The site on this archaeal RNase H type-1 domain-containing protein poses a mixed chemical problem. A strand offers backbone hydrogen-bonding groups, nearby helices offer small hydrophobic patches, and charged side chains lie among them. An antibody Fv has to cover the nonpolar surface without leaving polar groups buried and unpaired.

Target sequence: MSDRLPPSLLLYFDASVRYGEDNATPTSAAVGFVVEDGTETIIEGSLPVRTFVSSAHLEYRALLESVQAVAGLNGRIASLHVHGDADAVIDAVDPTTDATPGDRIMRQRVAAIRAAVEEIPTVTYRAVGRGRNERAHALAQSGHATE

Starting Fv: VH: QVQLVQSGAEVKKPGSSVKVSCKASGYNFSYQAIHWVRQAPGQGLEWIGYIQPYFDRTEYNQKFKDKATITADESTNTAYMELSSLRSEDTAVYYCARGAITYDYWGQGTLVTVSS VL: DIQMTQSPSTLSASVGDRVTITCSASSSISYIHWYQQKPGKAPKLLIYTTSNLQSGVPARFSGSGSGTEFTLTISSLQPDDFATYYCHQSYDYPWTFGQGTKVEVK

The predicted pose of the binder on its target:
Amino acid sequence: MSDRLPPSLLLYFDASVRYGEDNATPTSAAVGFVVEDGTETIIEGSLPVRTFVSSAHLEYRALLESVQAVAGLNGRIASLHVHGDADAVIDAVDPTTDATPGDRIMRQRVAAIRAAVEEIPTVTYRAVGRGRNERAHALAQSGHATE
Amino acid sequence: QVQLVQSGAEVKKPGSSVKVSCKASGYNFSYQAIHWVRQAPGQGLEWIGYIQPYFDRTEYNQKFKDKATITADESTNTAYMELSSLRSEDTAVYYCARGAITYDYWGQGTLVTVSS
Amino acid sequence: DIQMTQSPSTLSASVGDRVTITCSASSSISYIHWYQQKPGKAPKLLIYTTSNLQSGVPARFSGSGSGTEFTLTISSLQPDDFATYYCHQSYDYPWTFGQGTKVEVK
Repeated sequence: MSDRLPPSLLLYFDASVRYGEDNATPTSAAVGFVVEDGTETIIEGSLPVRTFVSSAHLEYRALLESVQAVAGLNGRIASLHVHGDADAVIDAVDPTTDATPGDRIMRQRVAAIRAAVEEIPTVTYRAVGRGRNERAHALAQSGHATE
Repeated sequence: QVQLVQSGAEVKKPGSSVKVSCKASGYNFSYQAIHWVRQAPGQGLEWIGYIQPYFDRTEYNQKFKDKATITADESTNTAYMELSSLRSEDTAVYYCARGAITYDYWGQGTLVTVSS
Repeated sequence: DIQMTQSPSTLSASVGDRVTITCSASSSISYIHWYQQKPGKAPKLLIYTTSNLQSGVPARFSGSGSGTEFTLTISSLQPDDFATYYCHQSYDYPWTFGQGTKVEVK
């Protein structure tokens, strides 16, 4: 029954950093993502991140967490369509581009992201404007730890 | 079709405890949060906390941190909320609801009545 | 804690009326959600992230707003719309609801 209609999934991811009063010192970090089958929500992720290197690294972490959750789903997936508002991350993970991150940690995360989706026949990556990523941003915002 | 089915109404004495269950079906239980929300008679809605099984994450409204304990059993697709040291002001309908930041499906509610 | 205050608390209306409910937040937030509740029933999600209509909700419902002021509008009230409406913020902990707005028959 689960393989009768293999799904085409939409994935949206984002990261959130909160800063102190100086608007420069990070005080907390979180990631958020959602995976949908049509209008049905399949996965929602919202969690804090204690190890924080940079906002750019955090975006890769958000995508990695989301594709690992997708890889844990039972059943065959026909396609995965990835959306994010971080152009550089989207370009780096999209195998149809020549973009290569200079940072070793980012390259390792790109490799892990590609490995996680390896068995999905069709994977696409698209940079989207912030207005088309609102739910993922709200999930990232709610991922910060409570007081 | 997503369903959340809660345990039946409870009548309890002050000082006792109660454990309300919320059995989920029609979706992958581990990948979505279950929140608990209460509604005292004639009153509005009040958020208690949630559990997200996949991330092993639980968060509480500070008001309820010493009152409520939220757990989940992934093998039975069931979330639980235990209320301890019950008082008359804990009398309410308690709902479970699915979702991380919005609640697209709700249980039918469990009335917990605390009286001498 | 972010307090959510709805206005009005009670609204009397007739079928066909345009109904507007306001939700005010005690501090600036990026989004809110709206729920409908009928007596003896669980709430039902209508609108998420301010203006997005939940699947299966009639197009006569719409939401708008930003910052501290948010609005739910029913363009032409139907018999099924007599209920209590709650706004909800999940922007900052603890998550809070408005006190509710009862829409009742005039």

HC and LC denote the heavy and light chains, and numbering runs sequentially along each chain. All structures and outcomes here are computed predictions, with no assay behind them.

At the start, HC Y31, Q32, Q52 and A100 hydrogen-bond along the target strand at T41 and E44. HC F55 rests on target F33, G45 and L47, while HC I101, LC Y31 and LC Y91 meet the helix carrying target A138 to S142. Each candidate is built from the best design so far, the incumbent, and compared with it.

## Candidate 1

When HC I101W and HC Y105A are modeled, the complex is greatly destabilized. HC I101 in CDR-H3 packs against target A138 and L139, whereas HC Y105 only grazes target E40. The variant has no reliable pose from which to read new contacts. Tryptophan may be too bulky for the helix surface, though removing the tyrosine could also disturb the loop.

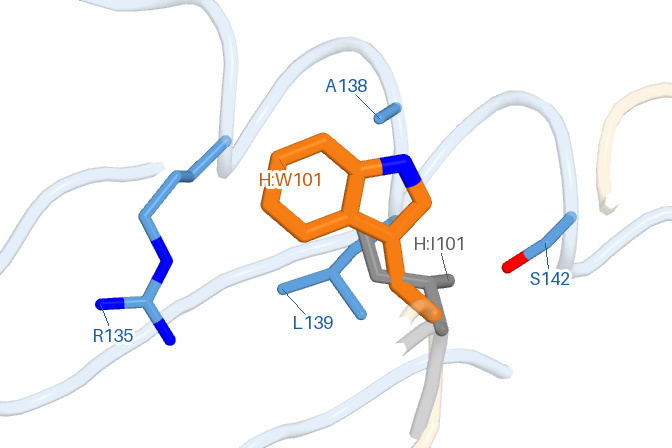
HC I101W beside target A138 and L139, with the old side chain gray, the new one orange and target residues blue. These views use one predicted model apiece and draw its polar contacts as dashes; the discussion ignores those that don't recur across predictions.

## Candidate 2

HC R98N, HC I101L and LC Y91L together appear severely detrimental to predicted binding. They alter a salt bridge to target E40, the packing on target A138 and L139, and a contact with target Q141, respectively. No dependable pose emerges. Asparagine cannot replace arginine's charge, but the damage cannot be assigned to one substitution.

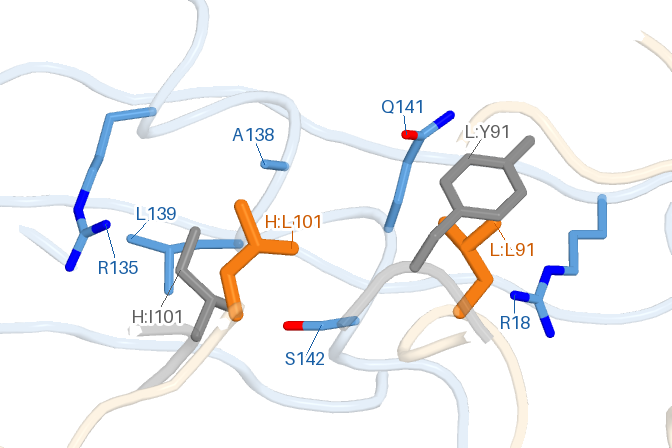
HC I101L and LC Y91L with target R18, A138, L139 and Q141.

## Candidate 3

Upon HC F55L and HC E59T, the complex is predicted to form far less readily. In CDR-H2, HC F55 covers target F33, G45 and L47, and HC E59 hydrogen-bonds to target T146. The variant's placement is uncertain. Glycine leaves room for a flat ring against the strand, which leucine may fill poorly; the shorter threonine may also miss its partner.

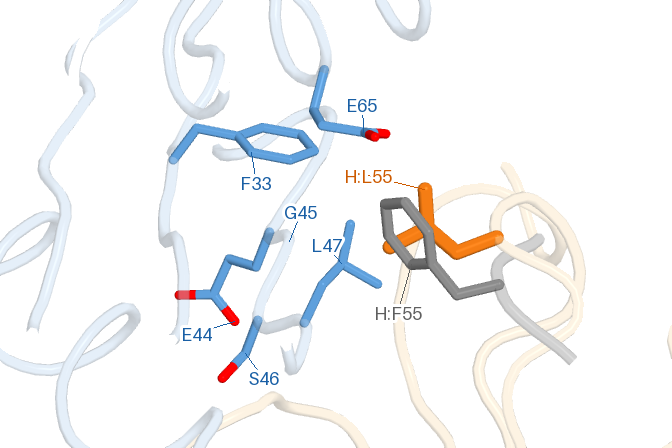
HC F55L near target F33, G45 and L47.

## Candidate 4

The set HC F29S, HC T102S and LC I32V outperforms the incumbent in the prediction. None of these loop positions touches the target steadily before or after, although LC S30 gains a hydrogen bond to target Q141. Smaller side chains may let the loops settle differently, but the contacts do not establish a cause. All three substitutions carry forward.

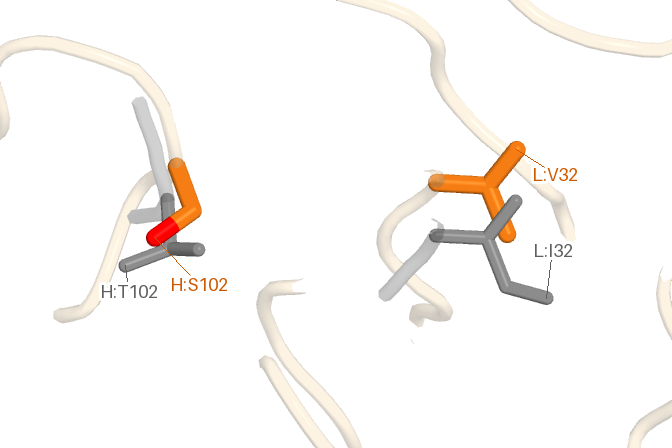
HC T102S and LC I32V, with no target residue near enough to draw.

## Candidate 5

With HC I101L and LC Y91R, the Fv seems in the model to bind less strongly than the incumbent. HC L101 still packs on target A138 and L139. LC Y91 in CDR-L3 has a backbone hydrogen bond to target R18 and packs on target Q141, but arginine merely brushes both. LC S30 and Y31 also lose hydrogen bonds to the helix, while LC Y93 gains one. Positive charge near target R18 is a plausible liability.

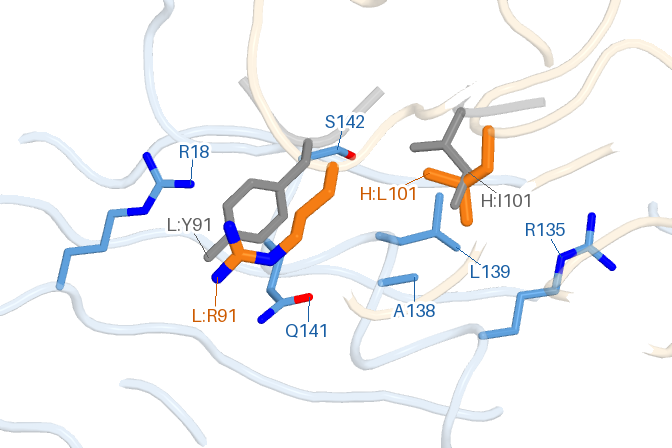
HC I101L and LC Y91R with target R18, A138, L139 and Q141.

## Candidate 6

For HC Y31D, HC Q52E and LC Y91S, affinity is estimated to be far below the incumbent's. HC Y31 in CDR-H1 had covered target I43, A69 and L73, HC Q52 had skimmed target E44, and LC Y91 had engaged target R18 and Q141. No trustworthy pose remains. Two new carboxylates near a hydrophobic patch and a glutamate could be costly, as could serine's lost packing.

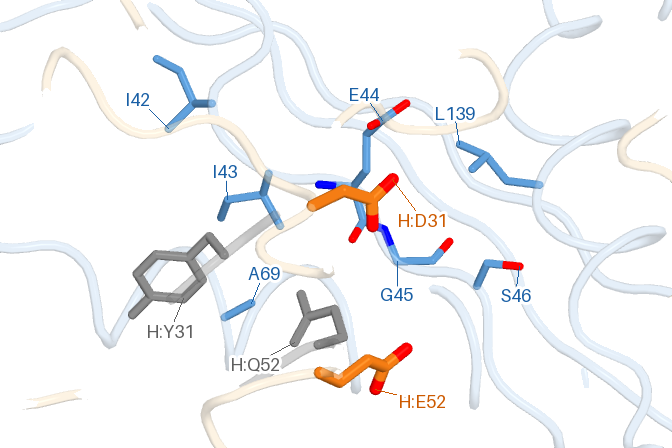
HC Y31D and HC Q52E, overlaid on the earlier design's pose, near target I43, E44 and A69.

## Candidate 7

When HC S30N and LC Y31F are modeled, the complex is stabilized. HC position 30 has no steady target contact either way. In CDR-L1, phenylalanine keeps the packing on target A138 but gives up tyrosine's hydrogen bonds to target A138 and S142. HC R57 loses its bonds to the target backbone too. A hydroxyl must shed water to bind, so a plain ring may suit this spot better, though neither substitution is isolated. Both join the incumbent.

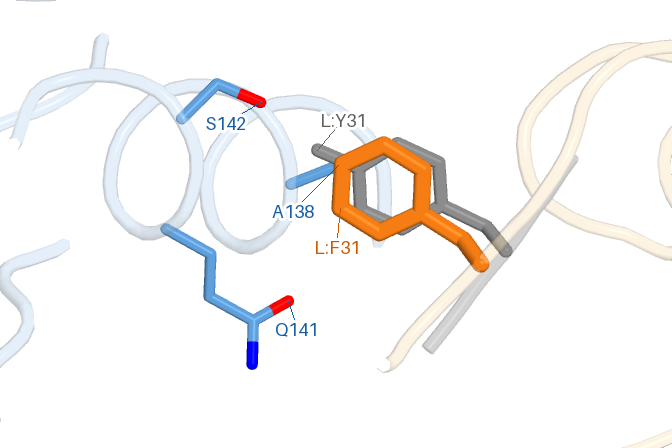
LC Y31F against target A138, Q141 and S142.

## Candidate 8

HC E59I, LC F31Y and LC Y93N appear detrimental to predicted binding. HC position 59 hardly reaches target T146 with either side chain. LC Y31 recovers its hydrogen bond to the target A138 backbone, LC position 93 trades packing on target T146 for A145, and LC Y91 loses its packing on target Q141. The restored bond apparently does not offset the other changes.

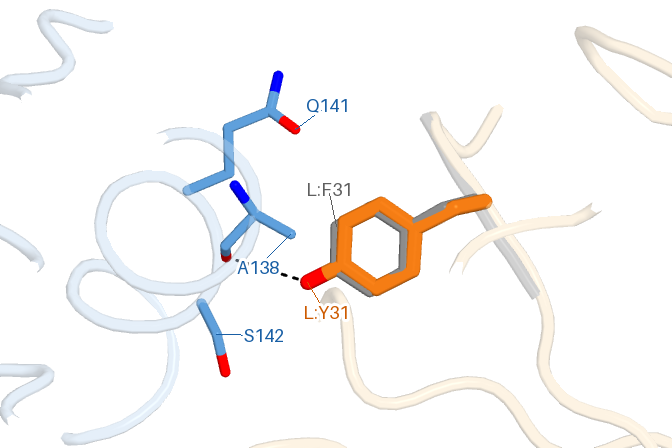
LC F31Y next to target A138, Q141 and S142.

## Candidate 9

Upon HC I101G, LC F31Y and LC D92S, the modeled complex forms less readily. Glycine forfeits the packing on target A138 and L139, and serine forfeits the salt bridge from LC D92 to target R18. LC Y31 spreads onto target E134 and H137, hydrogen-bonding to the latter, and LC T49, LC W95 and HC R57 gain contacts. These additions probably cannot repay the lost hydrophobic packing and charge pair.

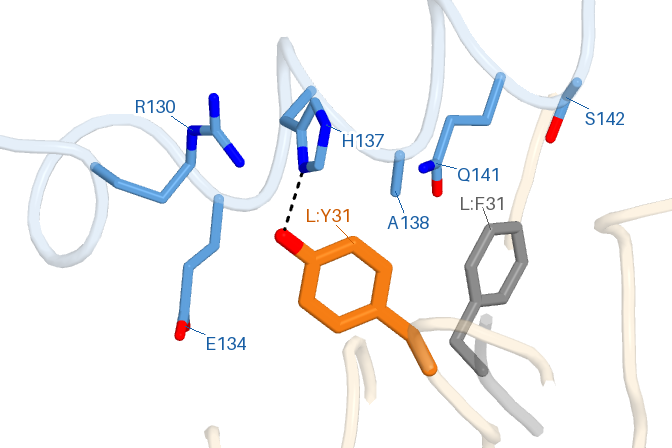
LC F31Y with target E134, H137 and A138.

## Candidate 10

The pair HC Y27F and HC Y31N roughly matches the incumbent in the prediction. HC position 27 makes no steady target contact. HC Y31 here packs on target I42, I43 and L73 and bonds to the target N74 backbone. Asparagine keeps only the I43 contact, while HC Q32 gains a bond to the target I42 backbone. The ring thus seems dispensable when its replacement is neutral. The incumbent stays.

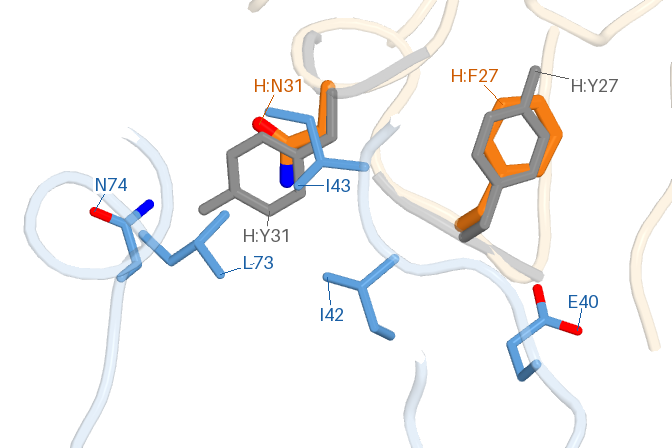
HC Y31N and HC Y27F near target I42, I43, L73 and N74.

## Candidate 11

The HC F55E, LC Y91S variant seems, as modeled, to bind much less strongly than the incumbent. HC F55 spans target F33, I43, G45, L47 and A69; glutamate retains only L47, and HC Y54 slips off target A69. LC S91 scarcely touches target R18, Q141 and S142. A charge in a hydrophobic patch is probably expensive, and serine seems too short to replace tyrosine's packing.

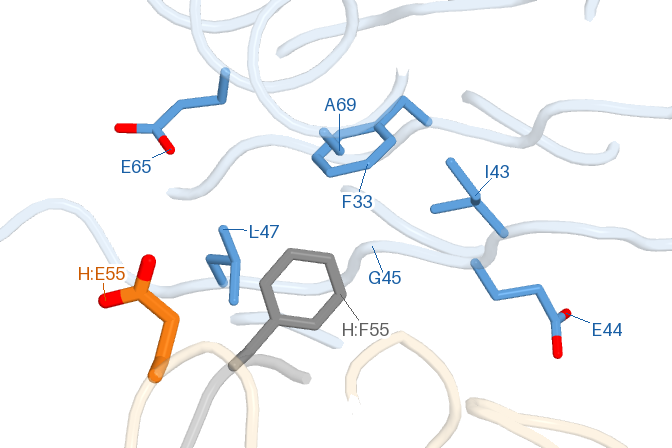
HC F55E among target F33, I43, G45, L47 and A69.

## Candidate 12

With LC S30G and LC Y91W, affinity is estimated to be close to the incumbent's. Glycine drops the hydrogen bond to target Q141. Tryptophan stops packing on target R18 but preserves the backbone bond to it and the packing on target Q141, while HC I101 gains contact with target S142. A larger ring seems tolerated and the serine bond expendable, but neither substitution is kept.

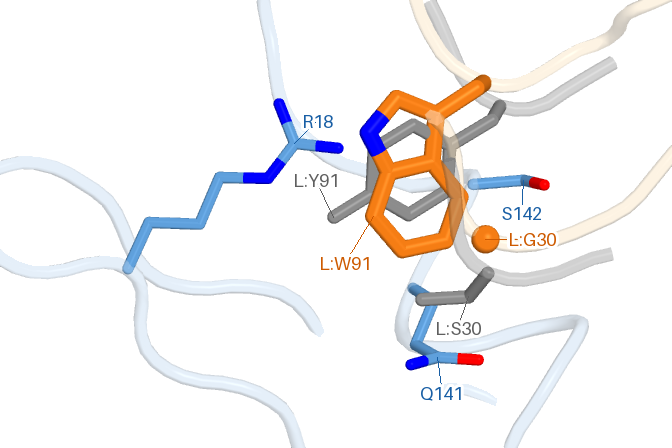
LC Y91W and LC S30G with target R18, Q141 and S142.

## Candidate 13

When HC Y31W and LC Y91F are modeled, the complex is about as stable as before. Tryptophan covers target I43, A69, G72 and L73 and forms a backbone hydrogen bond with target E44, giving up target I42 and N74. LC F91 keeps the backbone bond to target R18 and the packing on target Q141. Neither tyrosine hydroxyl seems essential, and the incumbent is unchanged.

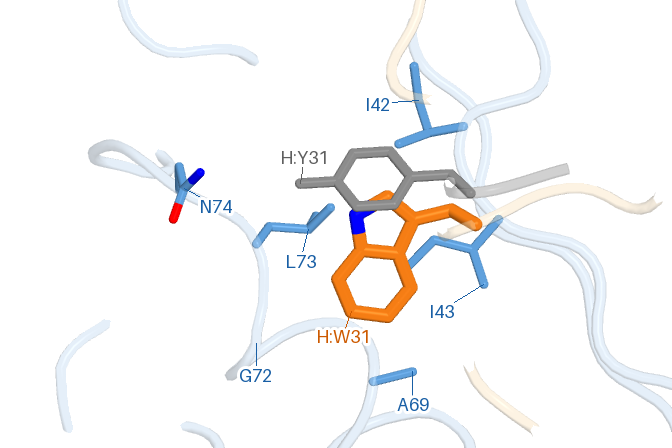
HC Y31W near target I43, A69, G72 and L73.

## Candidate 14

HC Q32R and LC Y91L appear beneficial to predicted binding. Arginine in CDR-H1 keeps glutamine's hydrogen bond to the target T41 backbone, packs on target T41 and E44, and adds a salt bridge to E44. Leucine retains the backbone bond to target R18 and the packing on target Q141, and HC I101 reaches target S142. The new charge pair is a likely contributor, though it is not tested alone. Leucine's presence here suggests that candidate 2 suffered from its HC substitutions. Both substitutions are kept.

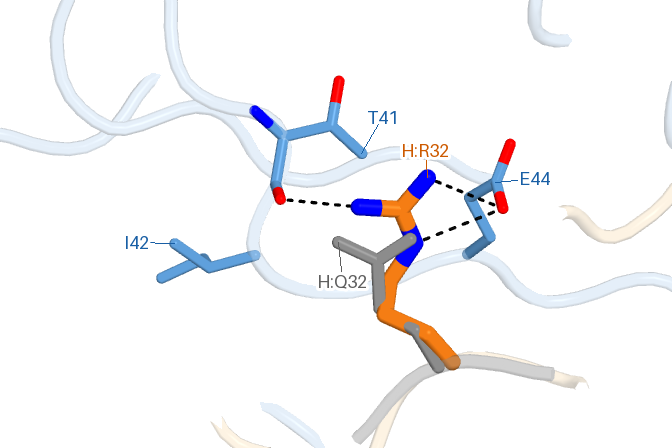
HC Q32R beside target T41, I42 and E44.

## The resulting design

The overall best is candidate 14, which carries HC F29S, S30N, Q32R and T102S with LC Y31F, I32V and Y91L. Its modeled interface is confident, and it is predicted to bind far better than the starting Fv.

Final Fv: VH: QVQLVQSGAEVKKPGSSVKVSCKASGYNSNYRAIHWVRQAPGQGLEWIGYIQPYFDRTEYNQKFKDKATITADESTNTAYMELSSLRSEDTAVYYCARGAISYDYWGQGTLVTVSS VL: DIQMTQSPSTLSASVGDRVTITCSASSSISFVHWYQQKPGKAPKLLIYTTSNLQSGVPARFSGSGSGTEFTLTISSLQPDDFATYYCHQSLDYPWTFGQGTKVEVK

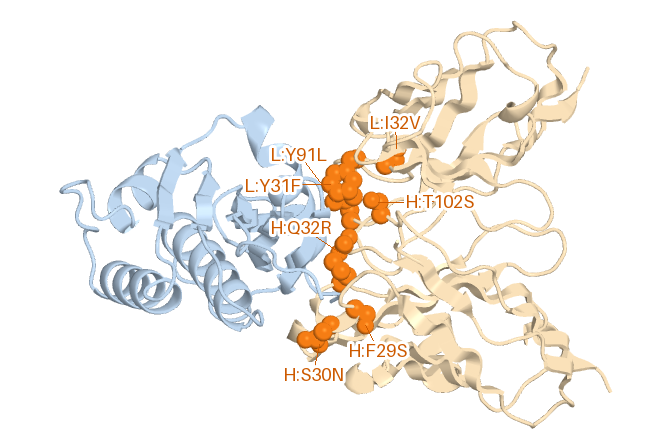
The whole final complex, with the target pale blue, the binder pale orange and side chains that differ from the start as orange spheres.

## What the target asks of a binder

The predictions favor hydrophobic packing flanked by complementary charges, although every substitution is judged in combination with others. Along the strand, they favor phenylalanine at HC 55 over target F33, G45 and L47, and arginine at HC 32 against target E44, where HC A100 also supplies a backbone bond. HC 31 accepts tyrosine, tryptophan or asparagine.

On the helix, they favor isoleucine at HC 101 against target A138 and L139, phenylalanine at LC 31, and leucine or an aromatic residue at LC 91 against target Q141. Aspartate at LC 92 pairs with target R18. Smaller residues just off the interface may also help.

The changes to avoid, on this computed evidence, are replacing HC F55 or I101, placing acids at HC 31 or 52, putting serine or arginine at LC 91, and removing the charges of HC R98 or LC D92. An extra hydrogen bond alone is a poor guide to predicted improvement.